# Nanobody variants against an NlpC/P60 protein

The target is an NlpC/P60 domain-containing protein from Gammaproteobacteria. Its binding site combines helices near both ends of the chain with neighbouring strands and loops. All structures and binding effects described here come from evaluating computer-built complexes, with nothing measured at the bench.

Target sequence: MLFRALGLVGTPYRYGGNTPDSGFDCSGLIGYVYRDAAGIALPRSTRELISLRAPSVKREALQAGDLVFFATAGGGKVSHAGIYVGEGRFVHAPSSGGTVRLDSLSTAYWLKSYIDAKRVLSPDRLARTP

Starting nanobody: EVQLVESGGGLVQPGRSLTLSCAASGFTSNNPVQGWYRQAPGKQRELVAIIYQFFTKVIDSVRGRFTISRDNAKNSIYLQMNSLRPEDTALYYCARHDFPGYPSLGNFYWGQGTQVTVSS

Numbering runs sequentially along each chain, without an antibody scheme. In the starting model, the nanobody's framework and binding loops (CDRs) surround target Phe3 and Leu6. CDR2 extends to the strands around target Val85 and Leu102, while CDR3 reaches the loop bearing target Pro20 and Asp21. Every edit is made in the nanobody, and each mutant is compared with the current lead, the best design so far.

## Leucine 105 to glutamate

Leu105 in CDR3 rests against target Pro20. With glutamate here, predicted affinity falls sharply, and the starting design remains the lead. The mutant cannot be placed reliably on the target. A plausible reason is that proline's ring offers a carboxylate nothing in exchange for the water it must shed.

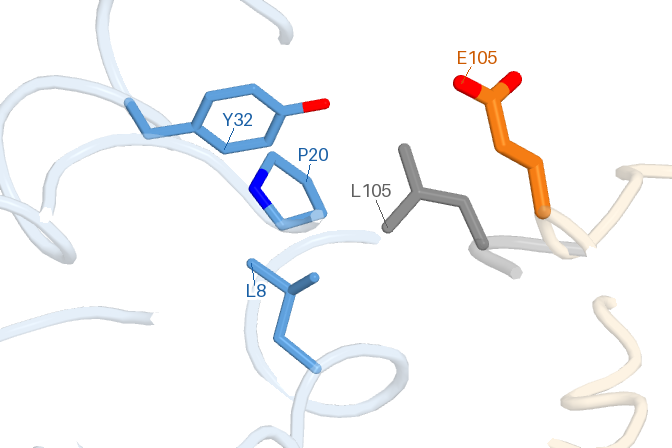
Leucine 105 (gray) to glutamate (orange), overlaid on the earlier pose, with target Leu8, Pro20 and Tyr32 in blue. Throughout, dashed lines are the polar contacts of just the one model drawn; the discussion ignores those that don't recur across predictions.

## Lysine 57 to phenylalanine and histidine 97 to tyrosine

Lys57 in CDR2 touches target Leu2 and Glu87, and His97 in CDR3 touches target Gly7. Together the edits bring a large rise in predicted affinity, and both are carried forward.

Phe57 meets target Leu2, Ala64 and Gly86, while Tyr97 spans target Phe3, Arg4 and Gly7. Nanobody Phe108 also gains contact with target Arg4, and nanobody Trp110 with target Pro130. Broader packing probably helps, but this mutant cannot separate the two edits.

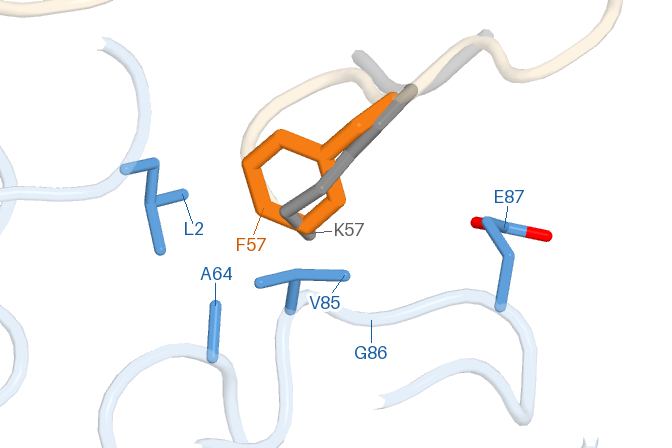
Lysine 57 to phenylalanine, beside target Leu2, Ala64, Gly86 and Glu87.

## Alanine 95 to tyrosine

Ala95, at the base of CDR3, lies against target Phe3. Predicted affinity drops steeply with tyrosine, so alanine stays. No dependable binding mode emerges, perhaps because a space suited to a methyl group cannot hold an aromatic ring.

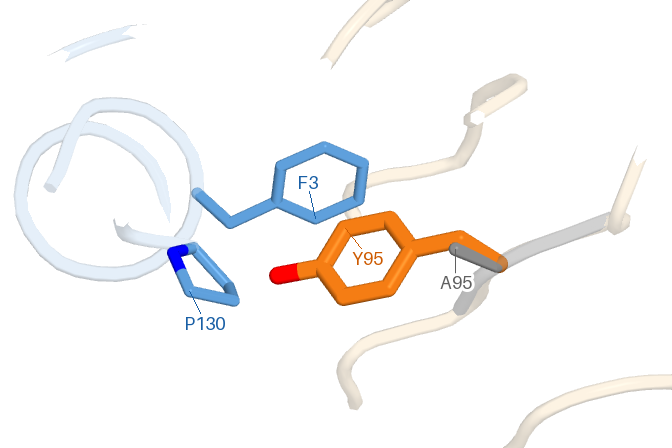
Alanine 95 to tyrosine, overlaid on the earlier pose, with target Phe3 and Pro130.

## Phenylalanine 55 to histidine and phenylalanine 57 to tryptophan

Phe55 in CDR2 contacts target Leu6, Val85, Gly86, Glu87, Arg89 and Leu102, while Phe57 covers target Leu2, Ala64 and Gly86. The double mutant falls far below the current lead in predicted affinity and is set aside. Its placement is uncertain. Histidine may be too small and polar, tryptophan may be too bulky, or both.

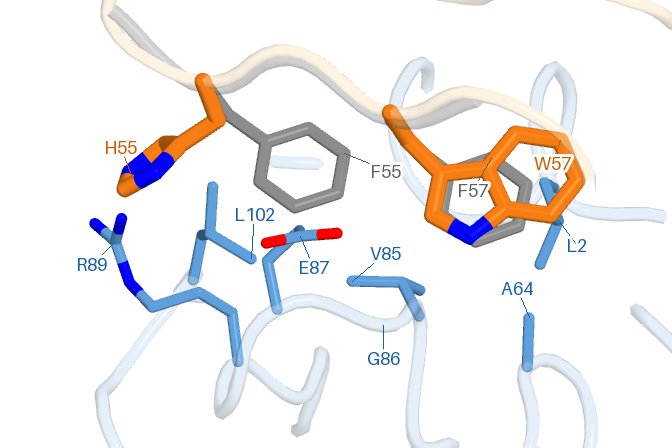
Phenylalanine 55 to histidine and phenylalanine 57 to tryptophan, overlaid on the earlier pose near target Leu2, Val85, Arg89 and Leu102.

## Phenylalanine 57 to serine

This edit removes the ring lying against target Leu2, Ala64 and Gly86. Predicted affinity is about unchanged, and the lead keeps Phe57.

Ser57 hydrogen-bonds to target Glu87. Nanobody Ile50 gains contact with target Leu6, while nanobody Tyr52 loses target Leu102. The hydrogen bond may offset the lost packing, or position 57 may matter little, which would point to Tyr97 as the source of the earlier gain.

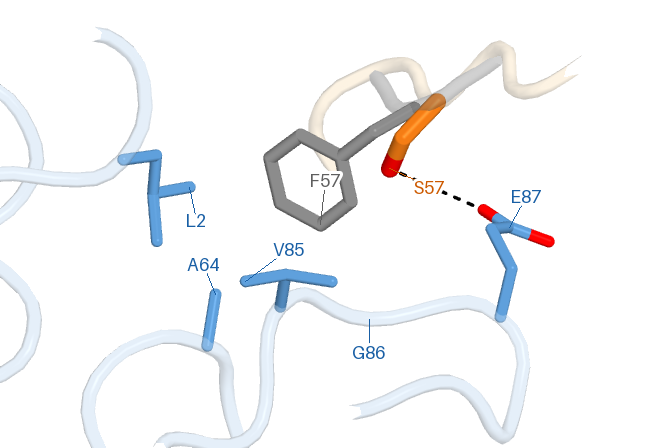
Phenylalanine 57 to serine, with target Leu2, Ala64, Gly86 and Glu87.

## Tyrosine 52 to phenylalanine

Tyr52 in CDR2 sits among target Leu6, Val9 and Leu102. Removing its hydroxyl raises predicted affinity, and this mutant becomes the current lead.

Phe52 keeps the same partners, and nanobody Phe99 gains contact with target Pro20. The contacts at position 52 therefore do not explain the rise, though such nonpolar surroundings probably suit a ring with no polar group to bury.

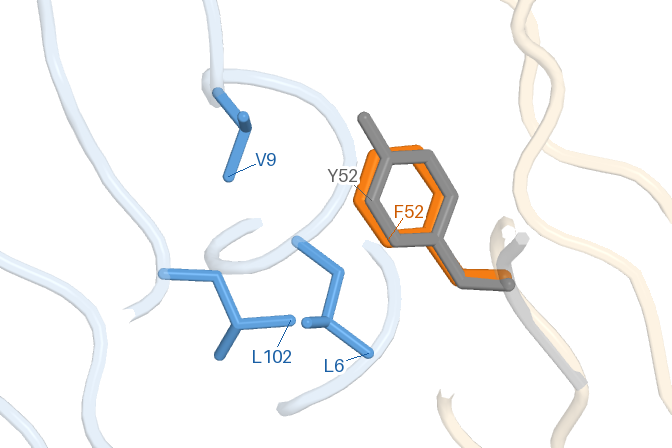
Tyrosine 52 to phenylalanine, among target Leu6, Val9 and Leu102.

## Phenylalanine 55 to leucine

Phe55 bridges target Leu6 on the helix and the patch around target Val85, Arg89 and Leu102. Leucine causes a large fall in predicted affinity and is not kept. It reaches only target Leu6 and Glu87, suggesting that a hydrophobic side chain also needs the ring's breadth to span this surface.

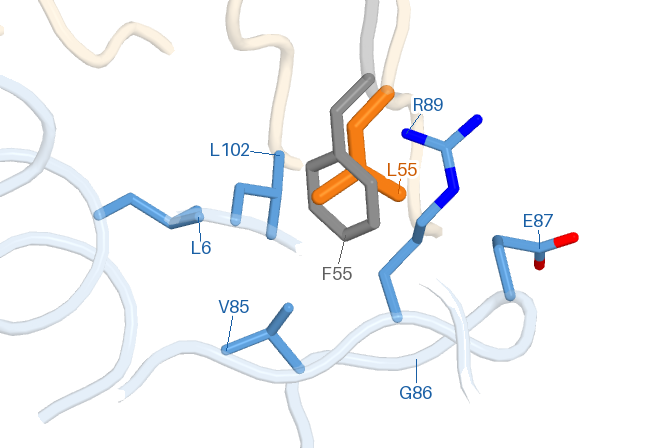
Phenylalanine 55 to leucine, with target Leu6, Val85, Glu87, Arg89 and Leu102.

## Phenylalanine 55 to aspartate

The same ring's neighbours include two charged target residues, Glu87 and Arg89. With aspartate, predicted affinity falls heavily, leaving the lead unchanged. The modelling yields no trustworthy arrangement. Any attraction to target Arg89 is probably outweighed by lost packing and the cost of placing an acid near leucines and a glutamate.

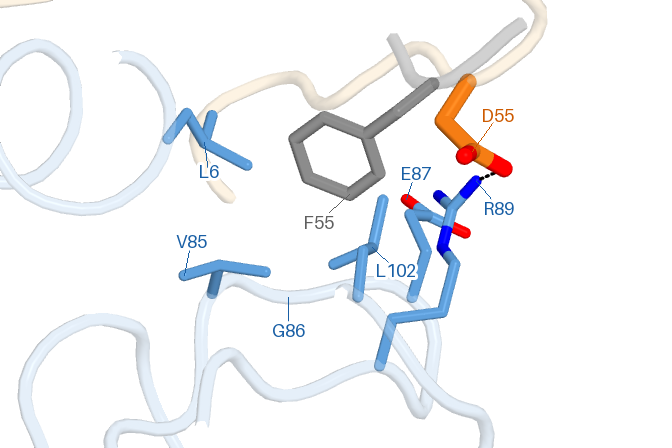
Phenylalanine 55 to aspartate, near target Leu6, Glu87, Arg89 and Leu102.

## Phenylalanine 108 to glutamine

Phe108 in CDR3 touches target Phe3, Arg4 and Pro130, linking the two ends of that chain. Predicted affinity falls with glutamine, so phenylalanine is retained.

Gln108 hydrogen-bonds to target Arg4, and nanobody Glu46 gains contact with target Ala127. These apparently do not repay the lost ring contacts. A hydrogen bond at a surface often adds little, because both partners could bond to water instead.

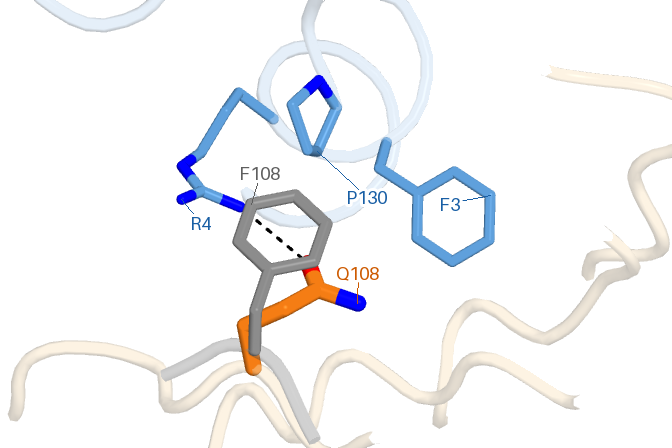
Phenylalanine 108 to glutamine, beside target Phe3, Arg4 and Pro130.

## Valine 33 to leucine

Val33 in CDR1 nestles against target Phe3 and Leu6. Leucine sends predicted affinity far down, and valine stays. The complex has no reliable geometry to inspect, but the extra carbon and different branching may crowd a closely fitted spot.

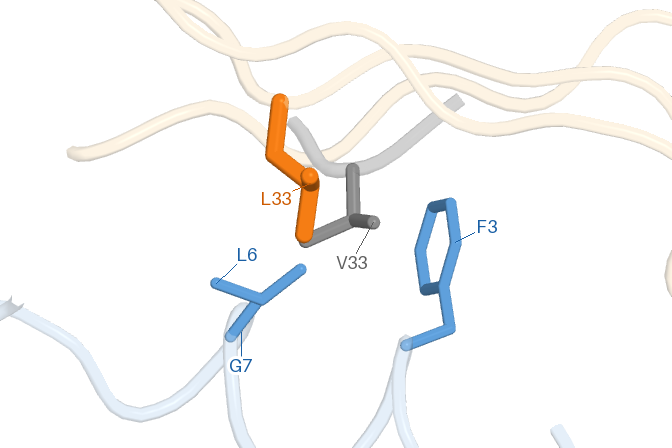
Valine 33 to leucine, with target Phe3, Leu6 and Gly7.

## Phenylalanine 99 to histidine and tyrosine 102 to threonine

In the current lead's CDR3, Phe99 contacts target Gly7, Leu8 and Pro20, and Tyr102 contacts target Asp21. Predicted affinity holds roughly level, and neither edit is adopted.

His99 keeps target Leu8 and hydrogen-bonds to target Thr11, while Thr102 only grazes target Asp21. A gain at one position may cancel a loss at the other, or both edits may be neutral.

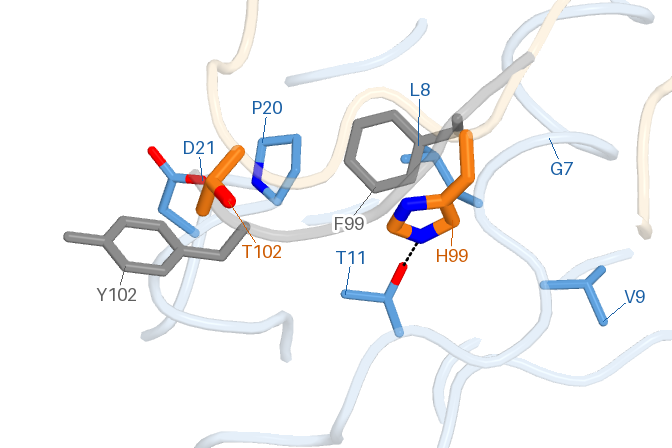
Phenylalanine 99 to histidine and tyrosine 102 to threonine, near target Leu8, Thr11, Pro20 and Asp21.

## Phenylalanine 99 to arginine

Here Phe99 changes alone, again starting from its contacts with target Gly7, Leu8 and Pro20. Predicted affinity rises, and Arg99 joins the lead.

Arginine hydrogen-bonds to target Thr11 and the backbone of target Pro20. Nanobody Tyr102 gains a hydrogen bond to the backbone of target Asp21, while nanobody Pro103 and Leu105 gain contact with target Asp21 and Pro20, respectively. A long hydrogen-bond donor seems to suit this loop and may help settle the rest of CDR3 against it.

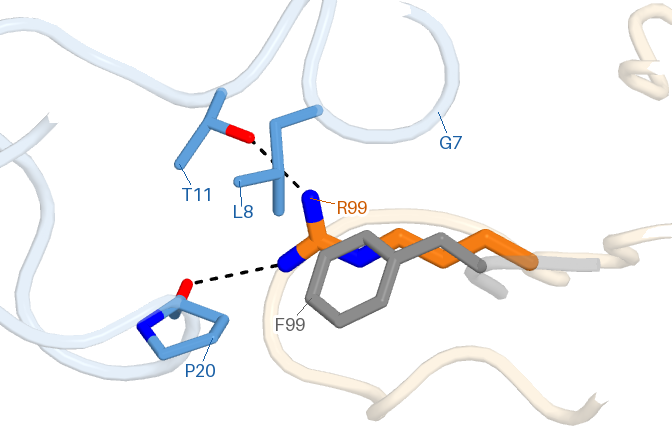
Phenylalanine 99 to arginine, with target Gly7, Leu8, Thr11 and Pro20.

## Alanine 95 to serine and arginine 99 to serine

Ala95 touches target Phe3, and Arg99 bonds to target Thr11 and Pro20. The pair of serines lowers predicted affinity and is dropped.

Ser95 still meets target Phe3, but Ser99 contacts only target Gly7. Nanobody Tyr102 loses its packing with target Thr11, Pro12 and Pro20, although nanobody Pro100 picks up target Leu8 and Pro20. Serine is probably too short to replace arginine's bonds, but a cost at position 95 cannot be excluded.

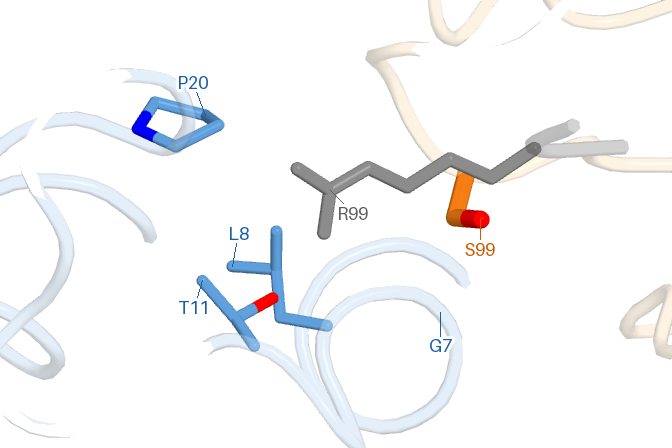
Arginine 99 to serine, near target Gly7, Leu8, Thr11 and Pro20.

## Leucine 105 to isoleucine

Leu105 lies against target Pro20 in the current lead. Its isomer makes little difference to predicted affinity, so leucine remains. Ile105 keeps the same contact. Taken with the glutamate mutant, this suggests that nonpolar character matters more here than exact shape.

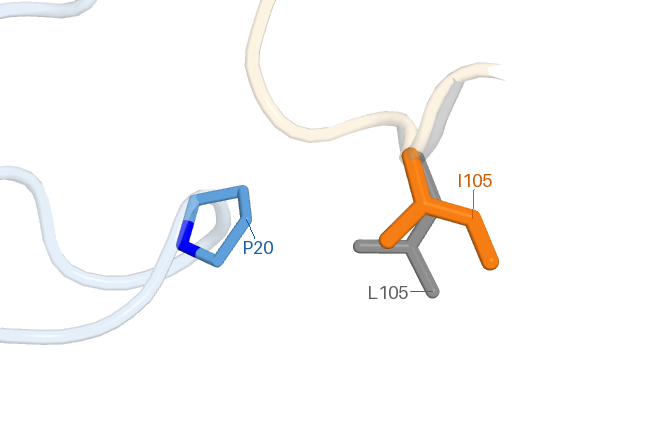
Leucine 105 to isoleucine, beside target Pro20.

## Arginine 99 to isoleucine

This edit replaces the side chain bonded to target Thr11 and Pro20 with a branched hydrocarbon. Predicted affinity declines, and arginine is kept.

Ile99 merely brushes target Gly7. Nanobody Tyr102 loses contact with target Thr11 and Pro20, along with its bond to the backbone of target Asp21. As a single edit, this strengthens the inference that Arg99 supports its neighbours as well as making its own bonds.

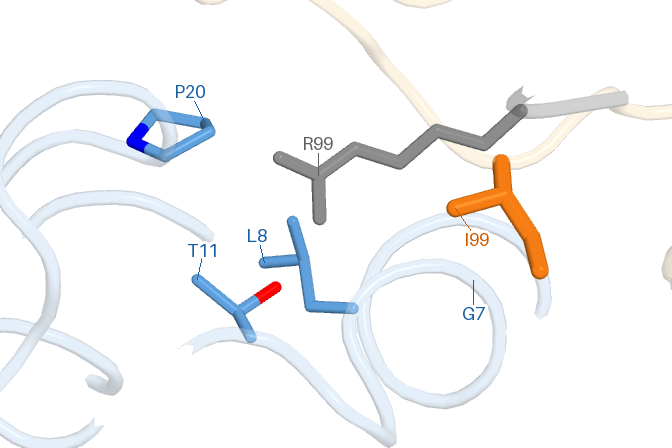
Arginine 99 to isoleucine, with target Gly7, Leu8, Thr11 and Pro20.

## Phenylalanine 55 to valine

Phe55 still spans target Leu6, Val85 through Glu87, Arg89 and Leu102. A steep fall in predicted affinity follows the change to valine, and the lead stands. Val55 reaches only target Arg89 and Leu102. Like leucine, it appears too small to cover the whole patch.

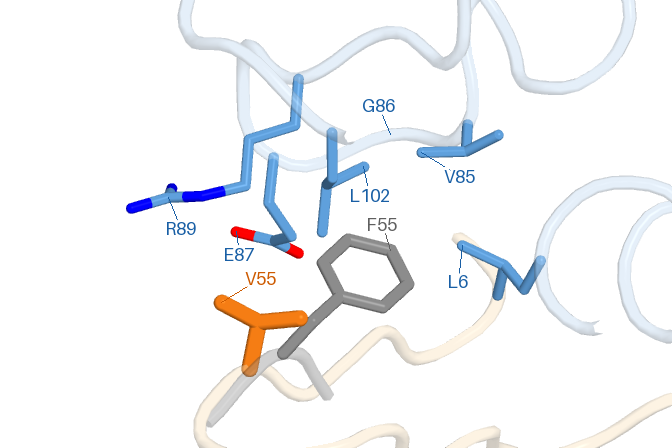
Phenylalanine 55 to valine, among target Leu6, Val85, Glu87, Arg89 and Leu102.

## The best design and what the target wants

The best design carries four edits: tyrosine 52 to phenylalanine, lysine 57 to phenylalanine, histidine 97 to tyrosine and phenylalanine 99 to arginine. Its predicted affinity is far above that of the start, and its interface is modelled with confidence.

Final nanobody: EVQLVESGGGLVQPGRSLTLSCAASGFTSNNPVQGWYRQAPGKQRELVAIIFQFFTFVIDSVRGRFTISRDNAKNSIYLQMNSLRPEDTALYYCARYDRPGYPSLGNFYWGQGTQVTVSS

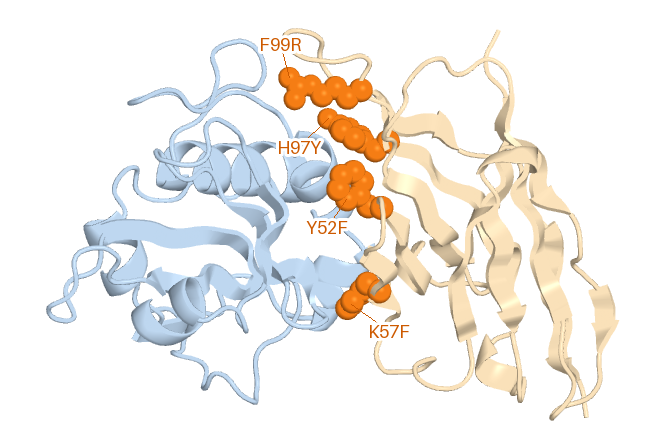
The final complex, with the target pale blue, the nanobody pale orange and side chains that differ from the start as orange spheres.

The predictions favor close nonpolar packing around target Phe3 and Leu6 and across the adjoining strands. On the nanobody, the clearest preference is for phenylalanine at 55, where every smaller replacement tried fares much worse. Phenylalanine is also preferred to tyrosine at 52 and to glutamine at 108. Tyr97 and Phe57 are favored as a pair, although serine serves about equally at 57.

Against the target loop around Thr11 and Pro20, the predictions favor a long hydrogen-bond donor, arginine, at nanobody position 99, with leucine or isoleucine at 105. They argue against acids at 55 or 105, and against bulkier replacements for Val33 and Ala95, whose small side chains appear to leave room for target Phe3.